Shaping a nanobody against a Streptomyces SMP-30/Gluconolaconase/LRE-like region

The starting design is a 121-residue nanobody that sits against strands and neighboring loops of its target, an SMP-30/Gluconolaconase/LRE-like region from Streptomyces. The structures here are modeled, so every effect on binding is a prediction rather than a measurement.

Target sequence: MDERVYCGDEGHLVRPTPGRVYVRLAGGPLDGQLLDITNLPDQERTDGVLLATDRGLFGVGGRALYSPSGTDPDNTFLWDGDTP

Starting nanobody: EVQLVESGGGLVQPGGSLTLSCAASGFTVSEYYMAWYRQAPGKKRELVAGILKIGIKIYMDSVKGRFTISRDNAKNSVYLQMNSLRAEDTAVYYCARLERFNYYDDENTHWGQGTLVTVSS

Predicted complex (target, then binder):
């Protein structure tokens, strides 16, 4: 089943790869996309990530902040704001 | 009760430096997004720099390379080192505690009273 996986602003409709680890991005400009965290450093897996996107408050060159969900951290990163 | 008290503003010549301080009480600064905003006369308050809960520092392009945000957890304080100051940096500077990291202010933000920085030759 194809999912929209983050690889920049819009993500790509791809089939999730068996053996890789994904979280769902909830809220914000990337809502509903999967993020591949298989090779994400432990600090970012715990603390969250800044993802480049044109669709946030800062437009082109901006970033969206996604952090592990307090209630479902292994499966969901919640939108926690935008940065330049 | 949450309080933020800014200090360190003043009059400085172009090319000069200032350090702004934000003393926080009623909460622990490392548990929130902390930021400096500024408001020039006739303009909206704008983000200058921020520090995420995990210590990652964010800068607007207009100040990147000139300003440095930092946090001292022992003093429960946040600082803004401002170097190479320009006339366009003239503004009232506000310390803020944010629930969500946003470019513009929102209803959940706690603000200090501000400290005036004037850059004038």
């Amino acid at each position: 089943m194809d999912e929209r996986v983050y690889c920049g602003d819009e993500g790509h409709l791809v089939r999730p790869t068996p053996g890789r680890v994904y979280v769902r991005l909830a809220g914000g400009p990337l809502d509903g996309q999967l993020l591949d965290i298989t090779n994400l450093p432990d600090q970012e897996r715990t603390d969250g990530v800044l993802l480049a996107t044109d669709r946030g408050l800062f437009g082109v060159g901006g970033r969206a902040l996604y952090s592990p969900s307090g209630t479902d951290p292994d499966n969901t990163f919640l939108w926690d704001g935008d940065t330049p | 009760e949450v309080q933020l008290v800014e200090s360190g503003g003043g009059l400085v010549q172009p090319g000069g430096s200032l350090t702004l301080s934000c003393a926080a009480s009623g909460f622990t600064v490392s548990e929130y997004y902390m930021a400096w905003y500024r408001q020039a006369p006739g303009k909206k308050r704008e983000l200058v720099a921020g520090i995420l809960k995990i210590g990652i520092k964010i800068y607007m392009d207009s100040v990147k390379g000139r300003f440095t945000i930092s946090r001292d957890n022992a003093k429960n304080s946040v600082y803004l080192q401002m170097n190479s100051l320009r006339a366009e940096d003239t503004a009232v500077y506000y310390c803020a505690r944010l629930e969500r990291f946003n470019y513009y202010d929102d209803e959940n933000t706690h603000w200090g009273q501000g400290t005036l920085v004037t850059v004038s030759s």

Numbering runs sequentially along each chain, without an antibody scheme. In the binder's CDR1 loop, Tyr33 rests on target Leu65 and hydrogen-bonds to target Asp80. In CDR2, Leu52, Ile54 and Ile56 meet target Leu65, Asp47 and Leu50, respectively. Binder Ile58 covers target Thr83 and Pro84, with framework Met60 also touching that proline.

In CDR3, Arg100 lies along target Trp79, Asp80 and Gly81. Binder Phe101 forms backbone-to-backbone hydrogen bonds with target Asp80 and Asp82, and binder Tyr103 leans on target Phe58. Each variant makes replacements in the reference, the best nanobody so far.

Q: What does Tyr33Arg + Tyr103Phe do?

A: Predicted binding is weaker. The tyrosines contact target Leu65, Asp80 and Phe58 in the reference, but the variant cannot be placed reliably. Losing the ring at binder position 33 or the hydroxyl at 103 could be responsible.

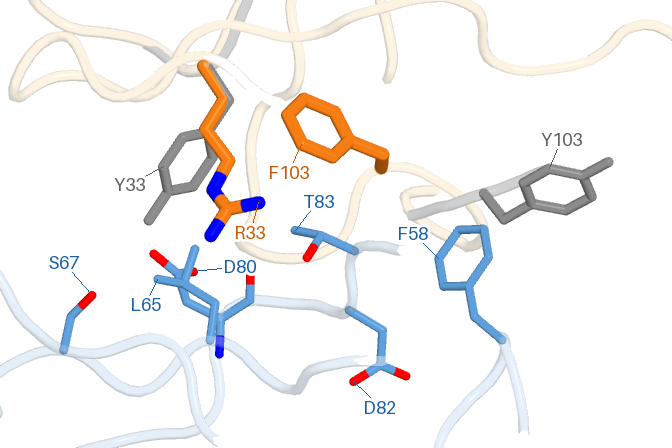
Tyr33Arg + Tyr103Phe is laid onto the reference pose near target Phe58, Leu65 and Asp80, with old side chains gray, new ones orange and target residues blue. These views use one predicted model apiece and draw its polar contacts as dashes; the text goes by what most predictions agree on, which may be fewer bonds.

Q: How does Leu52Phe + Phe101Tyr fare?

A: It also has weaker predicted binding, and its position is uncertain. Both side chains grow, which may crowd the surface around target Leu65 and Thr83, where the originals sit.

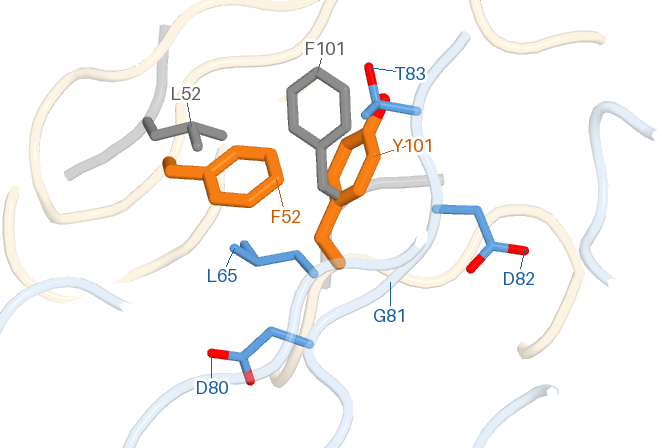
Leu52Phe + Phe101Tyr appears with target Leu65, Asp80, Asp82 and Thr83.

Q: What about Tyr33Gln + Ile58Met?

A: Binding is predicted to be weaker, with no dependable view of the new contacts. Flexible chains replace a ring on target Leu65 and a branched group on target Pro84, perhaps loosening the fit.

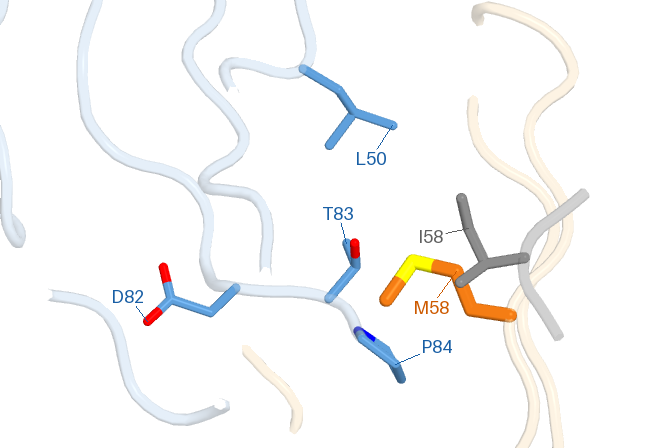
Ile58Met is shown with target Leu50, Thr83 and Pro84.

Q: What happens with Tyr33His + Ile54Met?

A: Predicted binding is stronger, and this becomes the reference. Binder His33 keeps the packing on target Leu65 and the hydrogen bond to target Asp80 with a smaller ring. Binder Met54 reaches target Gly48 as well as Asp47. Either replacement could supply the gain.

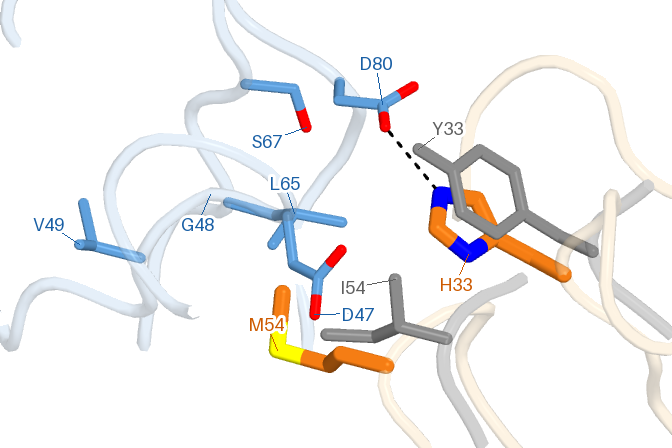
Tyr33His + Ile54Met appears with target Asp47, Gly48, Leu65 and Asp80.

Q: How does Met54Arg + Glu99Leu compare?

A: The pair gives weaker predicted binding. Binder Arg54 trades target Gly48 for Thr46 and touches target Asp47 without forming a salt bridge. CDR3 position 99 only grazes target Asp80 either way. Elsewhere, binder Asn102 takes over from Tyr103 against target Phe58, so no single cause stands out.

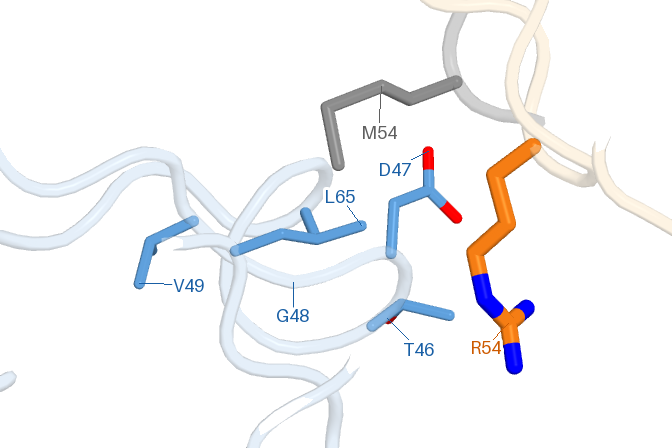
Met54Arg is shown beside target Thr46, Asp47 and Gly48.

Q: What does Phe101Tyr do alone?

A: It makes predicted binding far weaker. The reference phenylalanine lies against target Thr83 while pairing with the target's backbone, whereas the variant has no reliable placement. Only a hydroxyl is added, suggesting that this spot lacks either room or a hydrogen-bond partner for it.

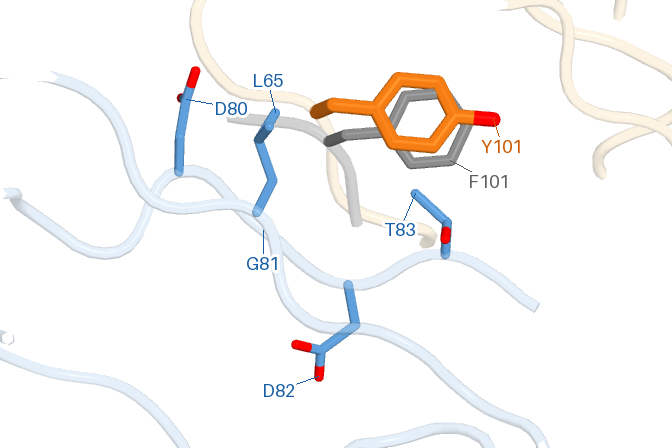
Phe101Tyr appears with target Leu65, Asp80, Asp82 and Thr83.

Q: What comes of Leu52Asn + Tyr59Phe + Arg100Asn?

A: Predicted binding is much weaker, and the arrangement is unresolved. In the reference, binder Leu52 covers target Leu50 and Leu65, binder Arg100 lies along target Trp79, and CDR2's Tyr59 just brushes target Pro84. Short, polar asparagines probably cover those hydrophobic surfaces poorly.

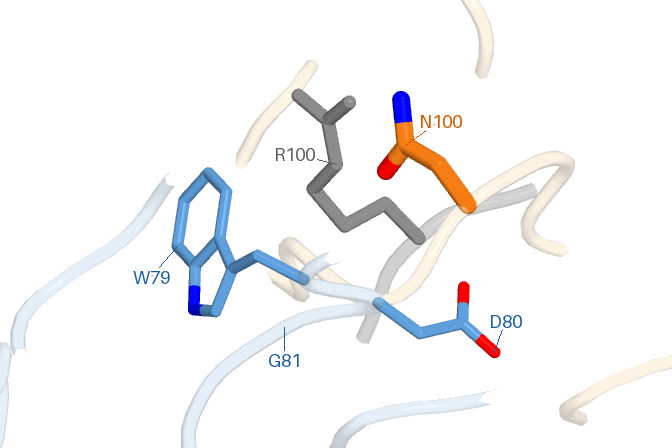
Arg100Asn is laid onto the reference pose beside target Trp79, Asp80 and Gly81.

Q: And His33Arg + Leu52Ile?

A: This variant shows far weaker predicted binding and no trustworthy pose. Both original residues touch target Leu65, so a long charged chain and a shifted branch point may disturb a shared patch.

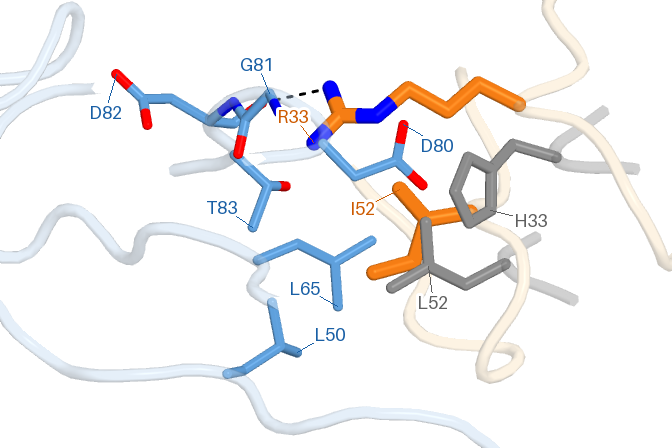
His33Arg + Leu52Ile appears with target Leu50, Leu65 and Asp80.

Q: What is the effect of Ile58Val?

A: Predicted binding is stronger, and the replacement is kept. Valine, a carbon smaller, still covers target Thr83 and Pro84. Binder Leu52 gains contact with target Thr83, while framework Leu47 and Met60 meet target Phe58 and Pro84, respectively. The trim may let these neighbors settle closer.

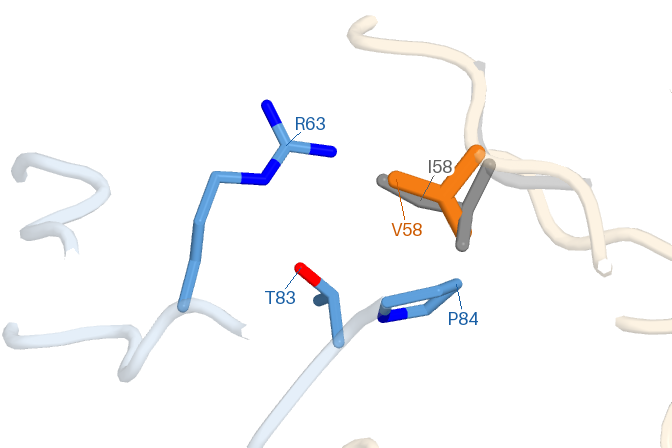
Ile58Val is shown with target Arg63, Thr83 and Pro84.

Q: How does Glu99Lys + Asn102Gly + Tyr104Glu fare?

A: With stronger predicted binding, it becomes the reference. These CDR3 positions have little or no target contact before or after. However, binder Tyr103 leaves target Phe58 to lie on target Trp79 and Gly81 and hydrogen-bond to target Asp82. Glycine's flexibility might permit that shift, though its contribution is not isolated.

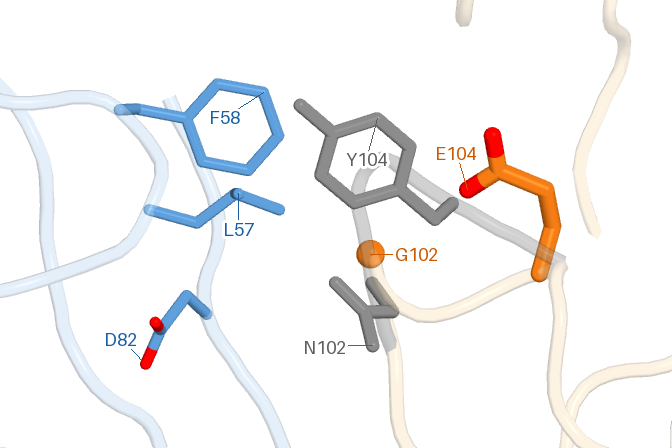
Asn102Gly + Tyr104Glu appears with target Leu57, Phe58 and Asp82.

Q: What about Val58Ser + Gly102Leu?

A: Binding is predicted to be far weaker, and the new contacts are uncertain. Serine offers less surface to target Thr83 and Pro84, while leucine may restrict CDR3 where glycine skims target Leu57 and Asp82.

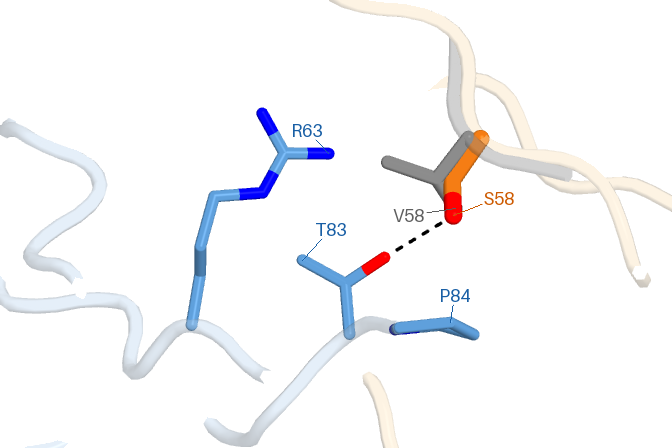
Val58Ser is shown beside target Arg63, Thr83 and Pro84.

Q: What does Lys57Thr + Asn108Gly do?

A: Predicted binding is stronger, so both replacements carry forward. Neither site, in CDR2 and CDR3 respectively, holds a steady contact before or after. Binder His33 picks up packing on target Leu65 as binder Met54 loses it, and binder Arg100 leaves target Gly81. These shifts do not clearly explain the gain.

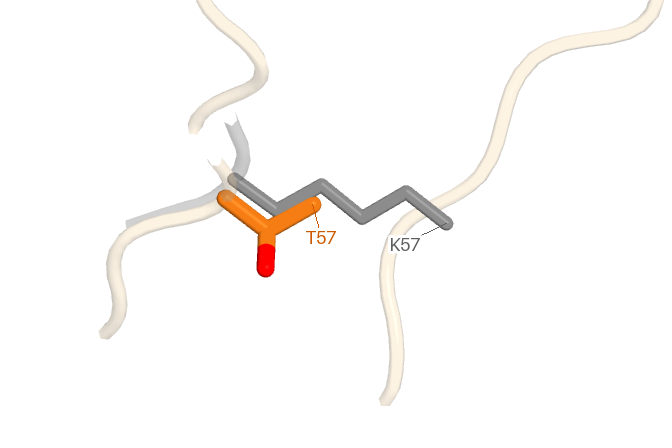
Lys57Thr is shown with no target residue close enough to draw.

Q: How does Phe101Val + Tyr103Ser compare?

A: It has much weaker predicted binding. Binder Val101 keeps the backbone hydrogen bonds, but Ser103 gives up the tyrosine's contacts with target Leu57, Trp79, Gly81 and Asp82. A salt bridge from binder Lys53 to target Asp80 also disappears. Backbone pairing alone seems insufficient.

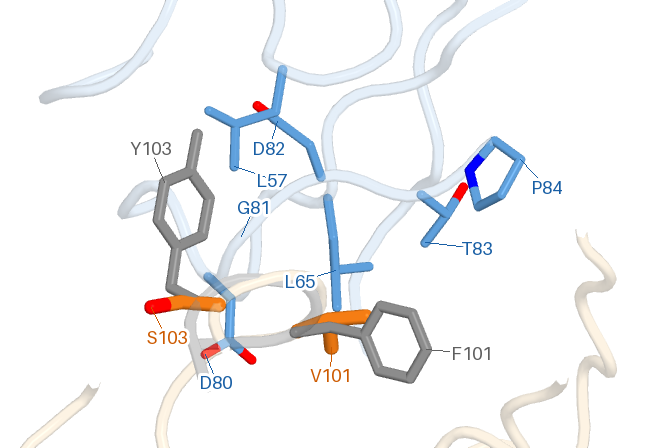
Phe101Val + Tyr103Ser appears with target Leu57, Leu65, Asp80 and Asp82.

Q: What happens with Arg100Tyr + Gly102Met?

A: Predicted binding becomes far weaker. Binder Tyr100 retains contact with target Trp79 and Asp80, and binder Met102 adds packing on target Leu57 and Phe58. Yet binder Leu47, Met60 and Tyr103 lose packing on target Phe58, Pro84 and Asp82, respectively. Added bulk may be displacing the surrounding interface.

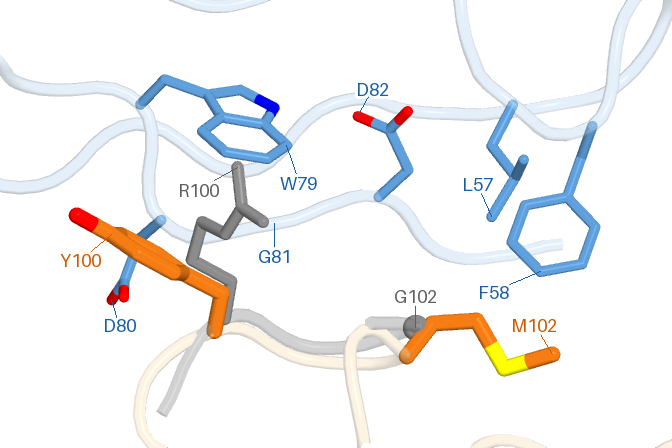
Arg100Tyr + Gly102Met is shown with target Leu57, Phe58, Trp79 and Asp80.

Q: And His33Arg + Phe101Leu + Tyr103Phe?

A: Far weaker binding is predicted, without a reliable pose. All three original residues engage the target stretch from Asp80 to Thr83. Phenylalanine lacks tyrosine's hydrogen-bonding hydroxyl, one possible cost among several.

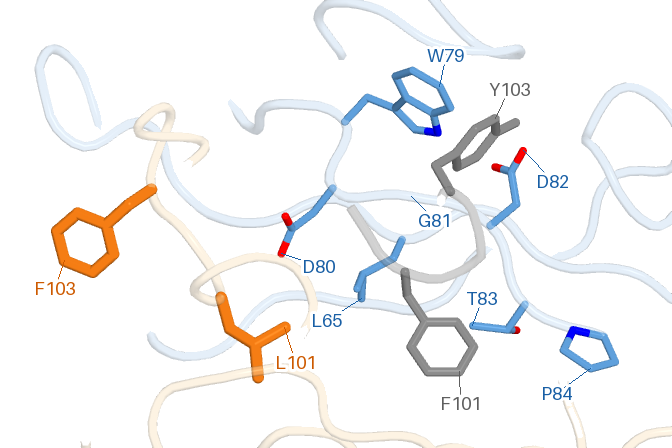
Phe101Leu + Tyr103Phe is laid onto the reference pose near target Trp79, Asp80, Asp82 and Thr83.

Q: What comes of Leu52Val + Ile56Pro + Phe101Leu?

A: Predicted binding is much weaker. Binder Leu101 preserves the backbone pairing, but Val52 keeps only target Leu65, losing target Leu50 and Thr83. Binder Pro56 scarcely reaches target Leu50, and the binder's Lys53 salt bridge is lost. Thinner CDR2 packing plausibly contributes.

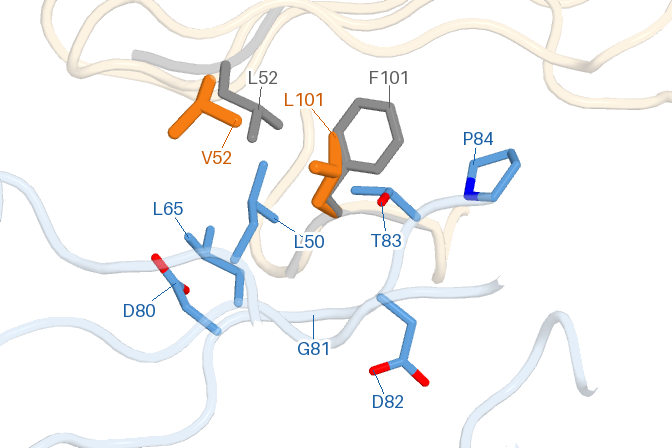
Leu52Val + Phe101Leu appears with target Leu50, Leu65 and Thr83.

Q: What is the effect of His33Asn?

A: The result is weaker predicted binding. Asparagine only grazes target Leu65 and Asp80, and the hydrogen bond is gone. Polarity apparently cannot substitute for the ring's reach and packing surface.

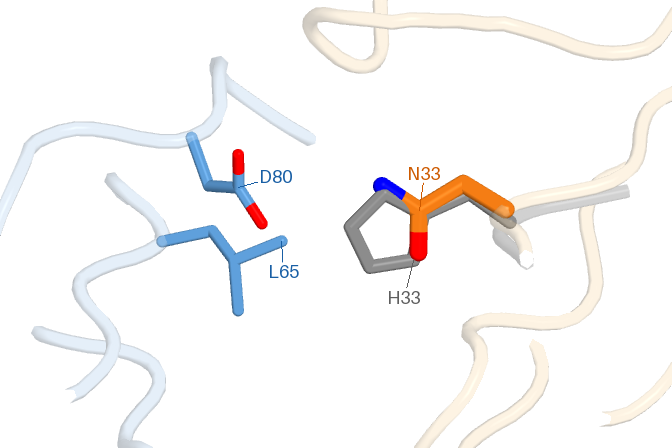
His33Asn is shown beside target Leu65 and Asp80.

Q: How does Val58Asn fare?

A: Predicted binding is about the same, and the reference keeps valine. Asparagine still rests on target Thr83 and Pro84, although binder Met54 loses target Gly48. Compact size may matter more here than hydrophobicity.

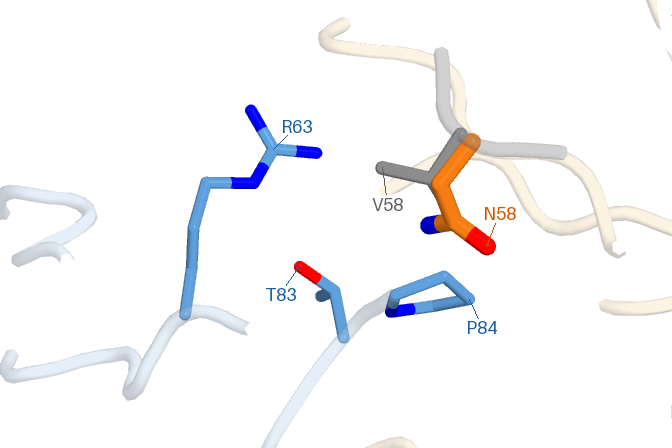
Val58Asn appears with target Arg63, Thr83 and Pro84.

Q: What does Phe101Asn + Tyr103Phe do?

A: It makes predicted binding far weaker and leaves the placement uncertain. The likely costs are the lost ring near target Thr83 and the lost hydroxyl near target Asp82, but this pair cannot separate them.

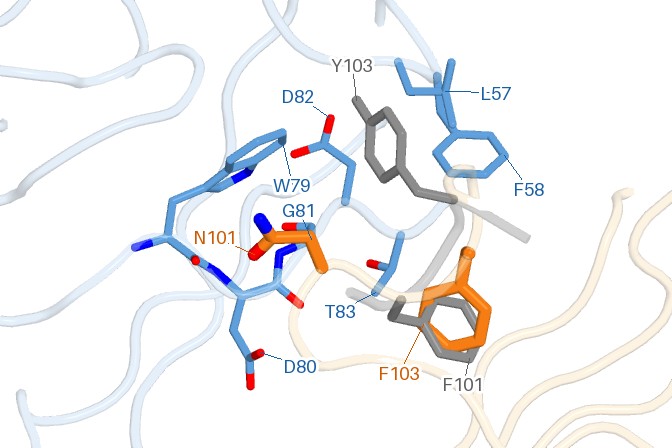
Phe101Asn + Tyr103Phe is laid onto the reference pose near target Leu57, Trp79, Asp82 and Thr83.

The best design overall carries Tyr33His + Ile54Met + Lys57Thr + Ile58Val + Glu99Lys + Asn102Gly + Tyr104Glu + Asn108Gly. Its predicted binding is far stronger than the starting design's, and its interface is modeled with confidence.

Final nanobody: EVQLVESGGGLVQPGGSLTLSCAASGFTVSEYHMAWYRQAPGKKRELVAGILKMGITVYMDSVKGRFTISRDNAKNSVYLQMNSLRAEDTAVYYCARLKRFGYEDDEGTHWGQGTLVTVSS

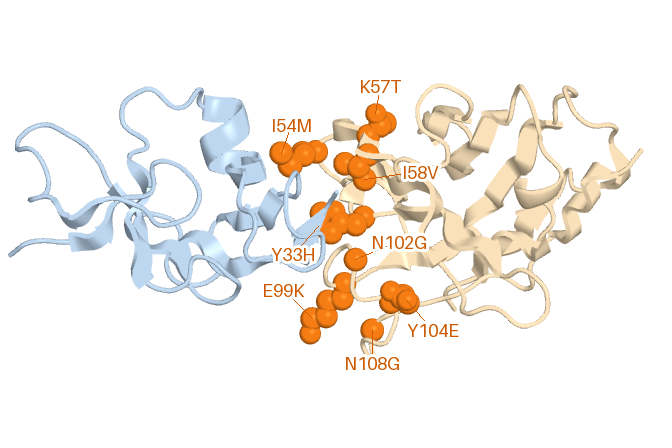
The whole final complex shows the target in pale blue and the binder in pale orange, with side chains that differ from the start as orange spheres.

For this target, the predictions favor a CDR3 that pairs with the backbone of target Asp80 and Asp82. Phenylalanine is preferred at binder position 101, supported by Arg100 along target Trp79 and Tyr103 hydrogen-bonding to target Asp82. Binder position 33 suits a hydrogen-bonding ring such as histidine, spanning target Leu65 and Asp80, while binder Lys53 offers that aspartate a positive charge.

Around this center, the favored binder places hydrophobic Leu52 and Ile56 on target Leu50, Met54 along target Asp47 to Val49, and a compact residue at position 58 on target Thr83 and Pro84. Framework Leu47 and Met60 extend the interface to target Phe58.

The clearest things to avoid in the binder are tyrosine at 101 and asparagine at 33, each of which weakens predicted binding alone. Evidence from combined replacements also argues against arginine at 33, bulky residues at 102, and giving up Leu52 or Tyr103.